The target is the UPF0033 domain-containing protein, and the binder is a nanobody, with both chains numbered sequentially from the first residue shown.

Target sequence: MAEANEELDVRGLNCPQPILRLRVGLKKIKPGQVLQVIATDPGSTRDIMTFCEQTDNTLLSSSQEAGNYIFFIQKD

Starting nanobody sequence: QVQLQESGGGLVQAGGSLRLSCAASGNDLSKNWNGWYRQAPGKEREFVAAITRRGRLKYADSVKGRFTISRDNAKNTVYLQMNSLKPEDTAVYYCASDGLQYWGQGTQVTVSS

Co-folded model of the target and the binder:
Amino acid sequence: MAEANEELDVRGLNCPQPILRLRVGLKKIKPGQVLQVIATDPGSTRDIMTFCEQTDNTLLSSSQEAGNYIFFIQKD
Amino acid sequence: QVQLQESGGGLVQAGGSLRLSCAASGNDLSKNWNGWYRQAPGKEREFVAAITRRGRLKYADSVKGRFTISRDNAKNTVYLQMNSLKPEDTAVYYCASDGLQYWGQGTQVTVSS
């Protein structure tokens, strides 16, 4: 099971705000640590995948629960 | 159009080894993100290993030191060498390319104790 070192709640926010907040949230953790992101914007999955590819961060897992999109991202 | 074909899965004893292959057509793997994810029954698909667009190798903590990702650019094929296999590695293994845009059909890996 993925466990996070920090949590980022961007529910209610729409593009580009979830990604902007993700960049800030990753600064709060060290390389190798994990950030959990919870979002409601349905575009977040693609946006986060693209962000991770472009920045060398790793999307460890993603899931959906009750209208929420949950991501675990490991900092490079 | 991009097509990914996994192969090399099977049944293996704990402590054994397997090498998975992902042959791609319709793209150039050497210029793109390539990776492996896996999914065990009842679990979410999880990251295993990747070669980033910048050519860096990344591994999930659970497989570091046991799995090695590599690429043969001439064959447009990505490999996953899996050593010291454990029952916990049992899953369907999927290759992905171009930032998770394209996926293969998956190959089953079963590790018996």
């Amino acid at each position: 099971m993925a466990e996070a070192n920090e949590e980022l709640d961007v529910r209610g926010l729409n593009c580009p705000q979830p990604i902007l907040r993700l960049r800030v949230g990753l600064k709060k953790i060290k390389p190798g640590q994990v950030l959990q992101v919870i979002a409601t914007d349905p575009g977040s999955t693609r946006d986060i995948m693209t962000f991770c590819e472009q920045t060398d961060n790793t999307l460890l897992s993603s899931s959906q629960e009750a209208g929420n999109y949950i991501f675990f991202i490991q900092k490079d | 159009q991009v097509q990914l074909q996994e192969s090399g899965g099977g049944l293996v004893q704990a402590g054994g080894s397997l090498r998975l292959s992902c042959a791609a057509s319709g793209n150039d793997l050497s210029k793109n993100w390539n990776g492996w994810y896996r999914q065990a029954p009842g679990k979410e698909r999880e990251f295993v290993a990747a070669i980033t667009r910048r050519g860096r190798l990344k591994y999930a903590d659970s497989v570091k030191g046991r799995f090695t990702i590599s690429r043969d650019n001439a064959k447009n094929t990505v490999y996953l060498q899996m050593n010291s296999l454990k029952p916990e590695d049992t899953a369907v293994y999927y290759c992905a390319s171009d930032g998770l845009q394209y996926w293969g059909q998956g190959t089953q890996v079963t590790v018996s104790s």

Everything said here about structure and binding comes from computer prediction; none of it has been measured.

Tried N32K, K58R and D98G together in the starting nanobody; binding to the target drops, per model. In the parent, K58 in CDR2 does the most work of the three: its side chain hydrogen-bonds to the backbone of the target's D56 and to T58, and forms a salt bridge with D76. In CDR3, D98 only grazes the target's E53, and N32 in CDR1 has no steady partner. The model finds no dependable placement for the variant, so its new contacts cannot be read. The old contacts do not explain the loss either, since K58R preserves the positive charge and D98G removes a negative charge near the acidic E53. The parent stays as it was.

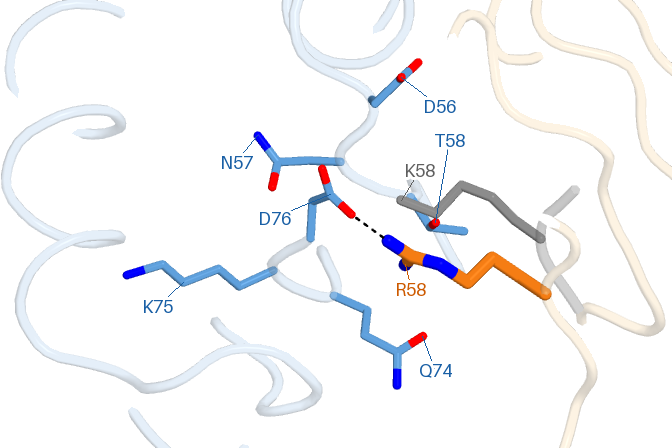
K58R in the nanobody, with target residues D56, N57, T58, Q74, K75 and D76; the old side chain is gray, the new one orange and the target blue. These views use one predicted model apiece and draw its polar contacts as dashes; the discussion ignores those that don't recur across predictions.

W33K, R54N and L100F, made together, are likely, relative to the parent, detrimental to binding the target. In the parent, W33 of CDR1 lies against the target's E53, R54 of CDR2 forms a salt bridge with D56, and L100 of CDR3 rests on M49. The variant has no placement that the model trusts. One plausible contributor is R54N, because asparagine is uncharged and cannot form a salt bridge with D56. The three replacements arrive together, however, so the loss cannot be assigned to any one of them. The parent is again unchanged.

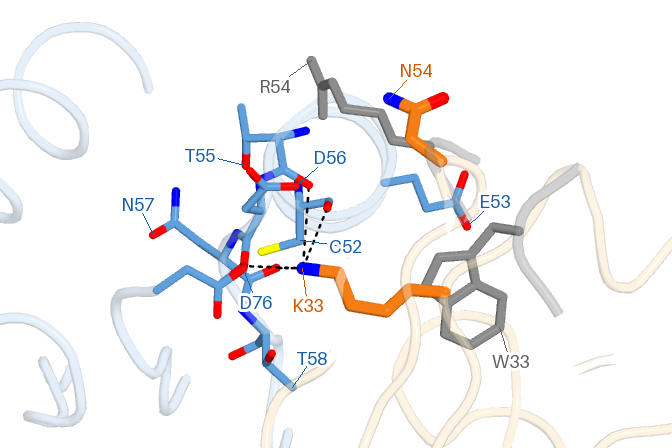
W33K and R54N in the nanobody, with target residues C52, E53, T55, D56, N57, T58 and D76.

Consider L100M. Relative to the parent, the predicted affinity of this binder for the target is raised. L100 sits in CDR3 against the target's M49, and M100 keeps that contact while adding one with L59. Methionine's side chain is unbranched and flexible, which probably helps it to touch both hydrophobic residues. This is a single replacement, so the gain belongs to it alone. The parent now carries M100.

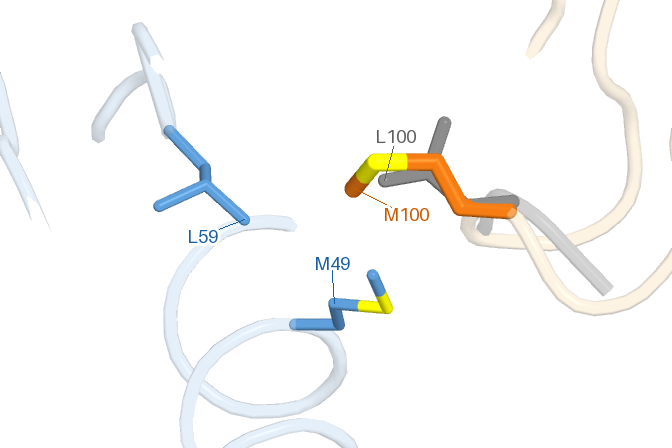
L100M in the nanobody, with target residues M49 and L59.

R54G in the binder is expected to lower affinity for the target, and by a large margin. R54, in CDR2, forms a salt bridge with the target's D56. Glycine has no side chain with which to replace it, and the model no longer settles on a way for the two proteins to meet. Losing a positive charge opposite an aspartate is the likely cause, and here no other replacement clouds the comparison. R54 stays in the parent.

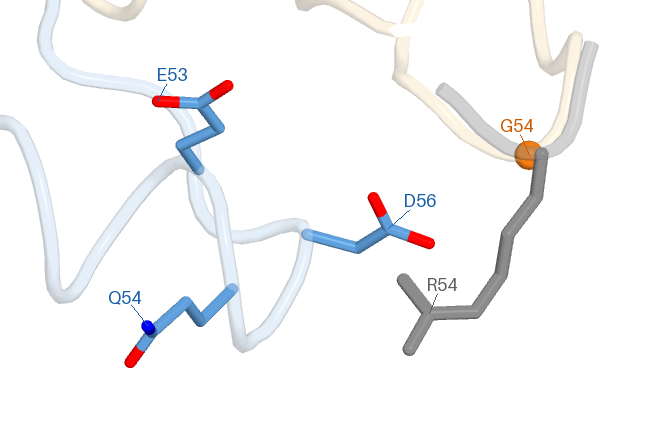
R54G in the nanobody, with target residues E53, Q54 and D56.

On this prediction, G99L would make binding much weaker. G99 is in CDR3, where it lightly touches the target's M49 and E53. Leucine might seem a natural companion for M49, yet the variant gets no reliable placement. The likeliest reason is size: a bulky side chain now occupies a spot where the parent has none. The parent keeps G99.

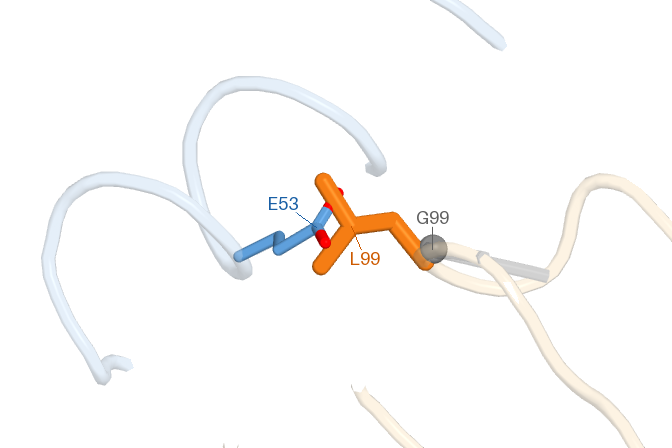
G99L in the nanobody, laid onto the earlier design's pose, with target residue E53.

If W33Q, D98G and G99T were made together, binding of this binder to the target would probably be improved, and by a wide margin. The binder shifts on the target. At position 33, the tryptophan's contact with E53 gives way to two hydrogen bonds: one from the backbone of Q33 to E53, the other from its side chain to the backbone of N57. T99 lies against M49 and L59 and hydrogen-bonds to E53 through both its backbone and its side chain. G98 still makes only light contact, with M49 and E53. Elsewhere, T52 gains a hydrogen bond to D56 and M100 reaches S61, while F47 loses a backbone-to-backbone hydrogen bond with L60. The new polar side chains probably suit the polar and acidic groups around E53, though the three replacements cannot be ranked against one another. All three join M100 in the parent.

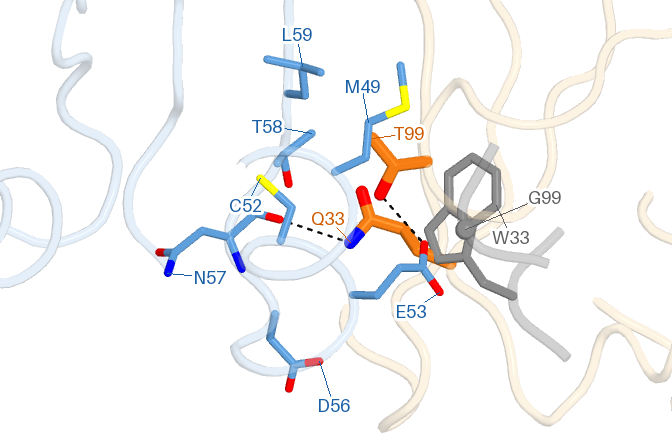
W33Q and G99T in the nanobody, with target residues M49, C52, E53, D56, N57, T58 and L59.

Tried R53S, G98Y and T99Q together; binding to the target drops sharply, per model. Around CDR3 the variant looks well connected. Y98 lies against E53, and Q99 touches M49, C52, E53 and L59, with side-chain hydrogen bonds to E53 and to the backbones of N57 and L59. Q33 also gains a hydrogen bond to T58, and M100 gains contact with L60. On the other side of the account, S53 loses the light contacts that R53 makes with E53, Q54 and D56, and T52 lets go of D56. The contacts alone do not explain so large a loss. Removing the positive charge of R53 near two acidic residues may contribute. The parent is retained.

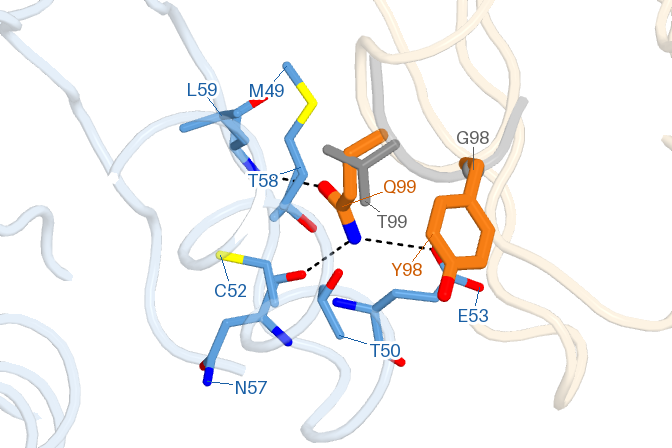
G98Y and T99Q in the nanobody, with target residues M49, T50, C52, E53, N57, T58 and L59.

R54S and M100W, taken together, are likely, relative to the parent, strongly detrimental to binding the target. R54 of the parent forms a salt bridge with D56, lies against it, and hydrogen-bonds through its side chain to the backbone of Q54. S54 keeps only a hydrogen bond from its own backbone to D56. In CDR3, M100 touches L59 and S61, whereas W100 touches M49 and L59. The lost charge at position 54 probably matters, as it appears to in R54G, but the share due to M100W remains unknown. Neither replacement is kept.

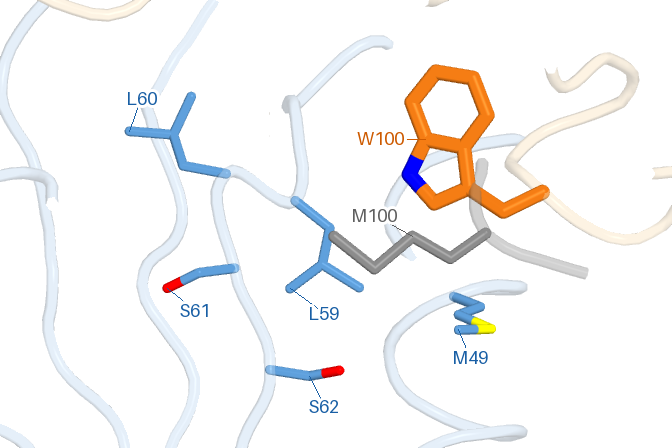
M100W in the nanobody, with target residues M49, L59, L60, S61 and S62.

Consider R56I with T99R. Relative to the parent, the predicted affinity of this binder for the target is greatly lowered. R56, in CDR2, forms salt bridges with both D56 and D76 of the target, and T99 holds E53 by hydrogen bonds while resting on M49 and L59. No trustworthy arrangement emerges for the variant. Isoleucine has no charge to offer the two aspartates, which is a likely part of the loss. R99 would bring a positive charge towards E53, but also far more bulk than threonine, and its effect cannot be separated here. The parent stands.

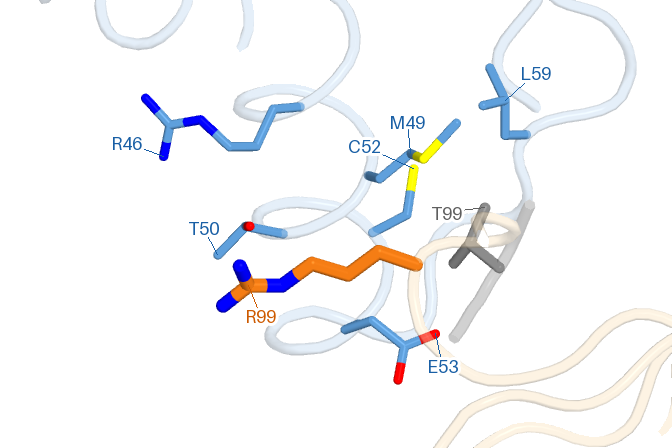
T99R in the nanobody, laid onto the earlier design's pose, with target residues R46, M49, T50, C52, E53 and L59.

K58R in the binder, now made alone, is expected to leave affinity for the target about the same. R58 keeps the salt bridge with D76 but loses the side-chain hydrogen bonds that K58 makes to T58 and to the backbone of D56. Neighbours gain contacts: Q33 lies against E53, and R53 hydrogen-bonds through its side chain to the backbone of Q54 and through its own backbone to D56. The shared positive charge probably explains why the exchange is tolerated. With no predicted gain, the parent keeps K58.

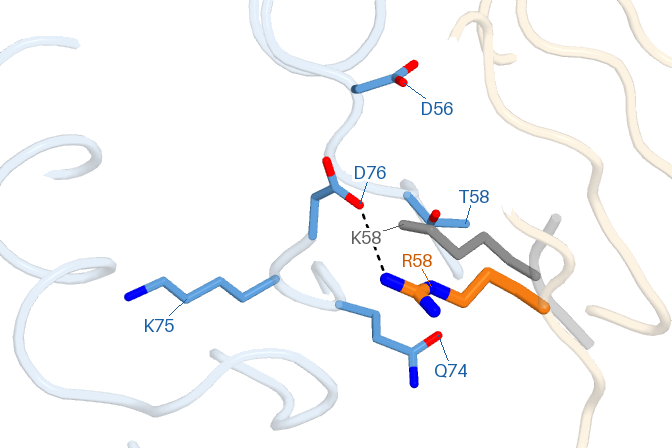
K58R in the nanobody, with target residues D56, T58, Q74, K75 and D76.

On this prediction, N32K and T52H together would make binding stronger. K32 touches E53 only lightly, much as N32 does. The larger change is in CDR2. T52 touches D56 and hydrogen-bonds to it, whereas H52 lies against D56, N57 and D76, and its side chain hydrogen-bonds to T58 and to the backbone of D56. R53 gains a side-chain hydrogen bond to the backbone of Q54, and the backbones of R53 and R54 each gain one to D56. K58 gives up its hydrogen bonds to T58 and the D56 backbone. Histidine's larger side chain probably accounts for the wider contact at position 52, although N32K may also contribute. Both replacements enter the parent.

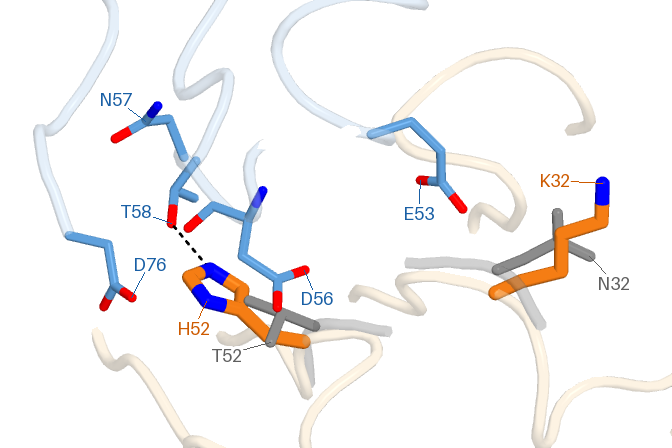
N32K and T52H in the nanobody, with target residues E53, D56, N57, T58 and D76.

If Q33I, R56K and M100L were made together, binding of this binder to the target would probably be severely compromised. In the parent, Q33 hydrogen-bonds to E53 through its backbone and to the backbone of N57 through its side chain; R56 forms a salt bridge with D76; and M100 lies along L59, S61 and S62. The variant yields no placement worth interpreting. Isoleucine cannot make the side-chain hydrogen bond to N57, which may be part of the reason. R56K at least retains the charge, but none of the three is tested alone. The parent is unchanged.

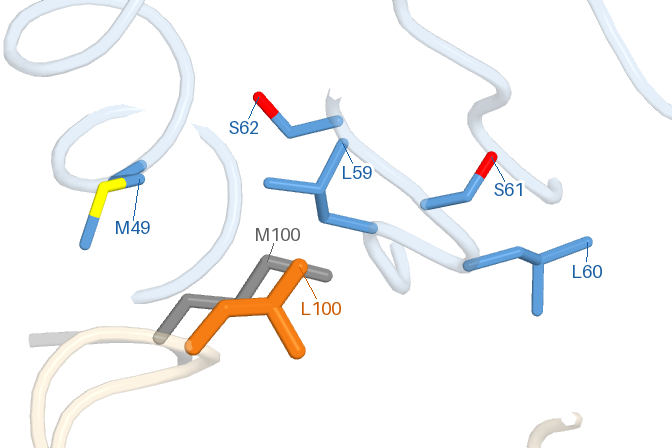
M100L in the nanobody, with target residues M49, L59, L60, S61 and S62.

Tried H52T, G98K and T99S together; binding to the target holds about steady, per model. T52 retains a hydrogen bond to D56 but loses the broader contacts of H52. K98 now lies against E53. S99 gives up L59, yet still touches M49 and hydrogen-bonds to E53 through both backbone and side chain. Q33 also gains contacts with C52, E53 and D56. Serine has the same hydroxyl group as threonine, which probably helps to preserve the link to E53. A balance among three replacements is not proof that each is neutral, and the parent keeps H52, G98 and T99.

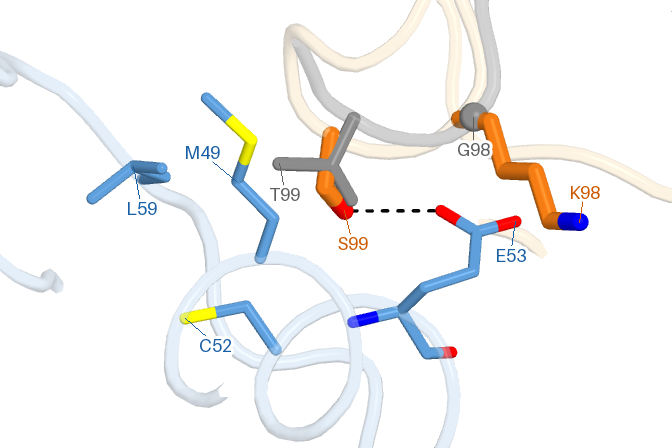
G98K and T99S in the nanobody, with target residues M49, C52, E53 and L59.

K32Y and R53K, made together, are likely, relative to the parent, detrimental to binding the target. Y32 rests against E53 more firmly than K32 does. K53 keeps a side-chain hydrogen bond to the backbone of E53 and a backbone one to D56, but loses the side-chain hydrogen bond that R53 makes to the backbone of Q54. Q33 picks up contacts with C52 and E53, while the side chain of T99 loses its hydrogen bond to the backbone of E53. Lysine has fewer hydrogen-bonding groups than arginine, a possible reason for the decline, but K32Y also removes a positive charge near E53. The parent retains K32 and R53.

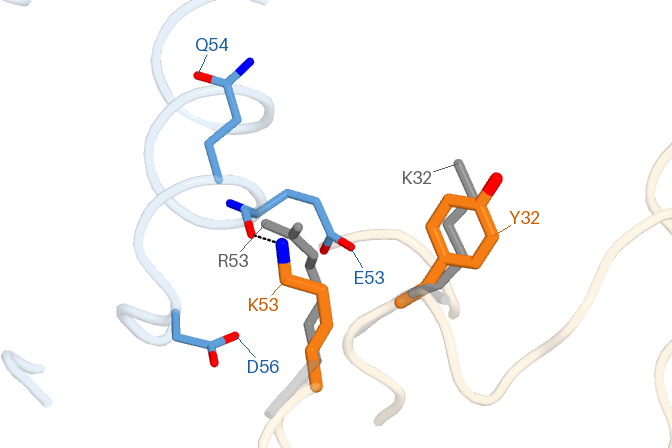
K32Y and R53K in the nanobody, with target residues E53, Q54 and D56.

Consider K31H, G98N and M100Y together. Relative to the parent, the predicted affinity of this binder for the target is greatly lowered. K31 and G98 make only light contacts, K31 with E53 and G98 with both M49 and E53. M100 is the better anchored, against L59, S61 and S62. The model offers no dependable view of the variant. A rigid aromatic ring may fit less well than flexible methionine at position 100, but the other two replacements leave that unproven. The parent is kept.

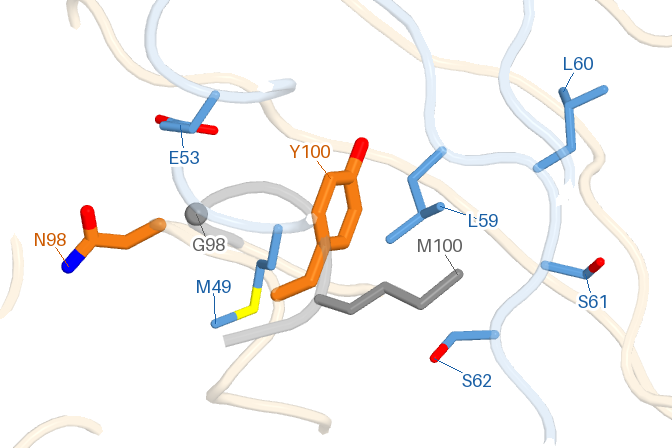
G98N and M100Y in the nanobody, laid onto the earlier design's pose, with target residues M49, E53, L59, L60, S61 and S62.

K58R, G98Y and M100V, as a set, are expected to lower the binder's affinity for the target by a large margin. K58 contributes a salt bridge with D76, G98 brushes M49 and E53, and M100 lies against L59, S61 and S62. Once more the variant has no reliable placement. K58R alone is predicted to be neutral in an earlier parent, so suspicion falls more on the CDR3 pair. Valine is shorter than methionine and may reach less of the target, but G98Y could equally be at fault. None of the set is adopted.

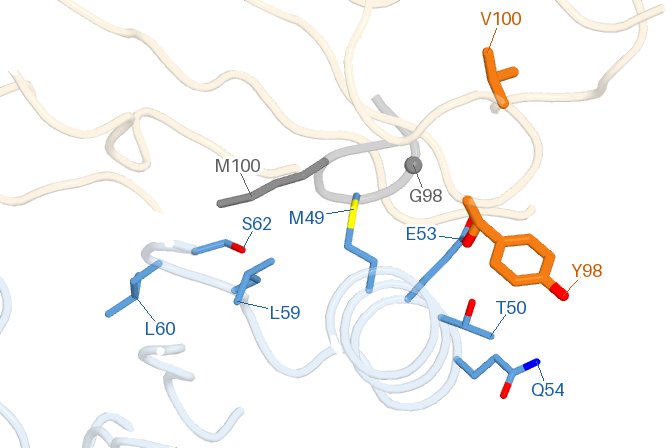
G98Y and M100V in the nanobody, with target residues M49, T50, E53, Q54, L59, L60 and S62.

On this prediction, H52T and T99G together would make binding much weaker. T52 touches only D56. G99 merely brushes E53, losing the hydrogen bonds there and the contacts with M49 and L59. R53 also loses its contact with E53, its side-chain hydrogen bond to the backbone of Q54 and its backbone one to D56. K58 regains hydrogen bonds to T58 and the D56 backbone, and R56 lies against D76, without rescuing the prediction. H52T also occurs in the roughly neutral set with G98K and T99S, so the missing side chain at position 99 is the likelier problem, though not an isolated one. The parent remains in place.

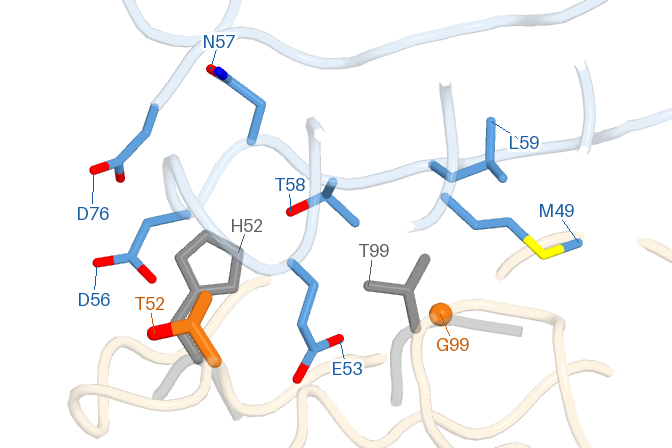
H52T and T99G in the nanobody, with target residues M49, E53, D56, N57, T58, L59 and D76.

The best design overall is therefore the parent formed when N32K and T52H were added. It differs from the starting nanobody by N32K, W33Q, T52H, D98G, G99T and L100M, and its predicted binding is far stronger than the start's.

Final nanobody sequence: QVQLQESGGGLVQAGGSLRLSCAASGNDLSKKQNGWYRQAPGKEREFVAAIHRRGRLKYADSVKGRFTISRDNAKNTVYLQMNSLKPEDTAVYYCASGTMQYWGQGTQVTVSS

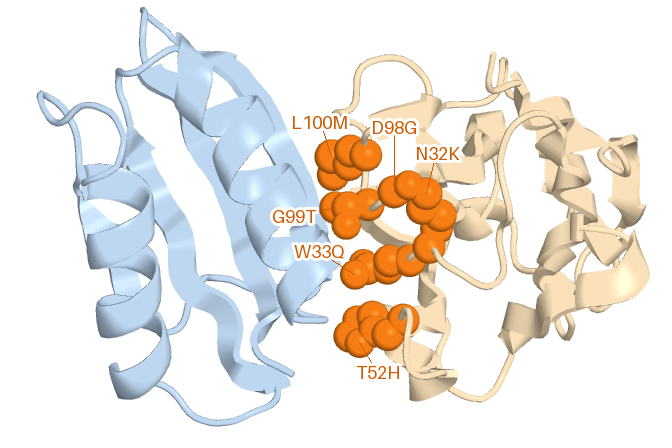
The whole final complex, with the target in pale blue, the nanobody in pale orange and the side chains that differ from the start shown as orange spheres.

The predictions favor a binder that answers this target's acidic residues, E53, D56 and D76, with positive charge and hydrogen bonds, and its M49 and L59 with a compact hydrophobic contact.

In CDR2, position 54 wants arginine: glycine alone is predicted to be very costly, and serine and asparagine appear only in losing sets. Arginine is also the safer choice at 53 and 56, though no replacement there is tested alone. Position 58 accepts lysine or arginine, either of which can pair with D76. Histidine at 52 offers broad contact, but threonine can be tolerated in some company.

In CDR3, position 99 favors a small side chain with a hydroxyl group, threonine or perhaps serine, to hold E53. Leucine is predicted to be harmful there by itself, and glutamine, arginine and a return to glycine all fall in losing sets. Position 100 favors methionine over leucine in a direct comparison; phenylalanine, tryptophan, tyrosine and valine fare badly, but always alongside other changes. Glycine is a sound choice at 98, where lysine may be tolerated and tyrosine looks risky.

In CDR1, glutamine at 33 supplies hydrogen bonds that isoleucine cannot fully replace, and lysine at 32 belongs to the best design, although its own share is unresolved. The framework residues Y37, which hydrogen-bonds to the backbone of L59, and F47, which lies against T58 and L60, are never varied and are best left alone. Above all, the predictions advise against removing positive charge opposite the aspartates or crowding position 99.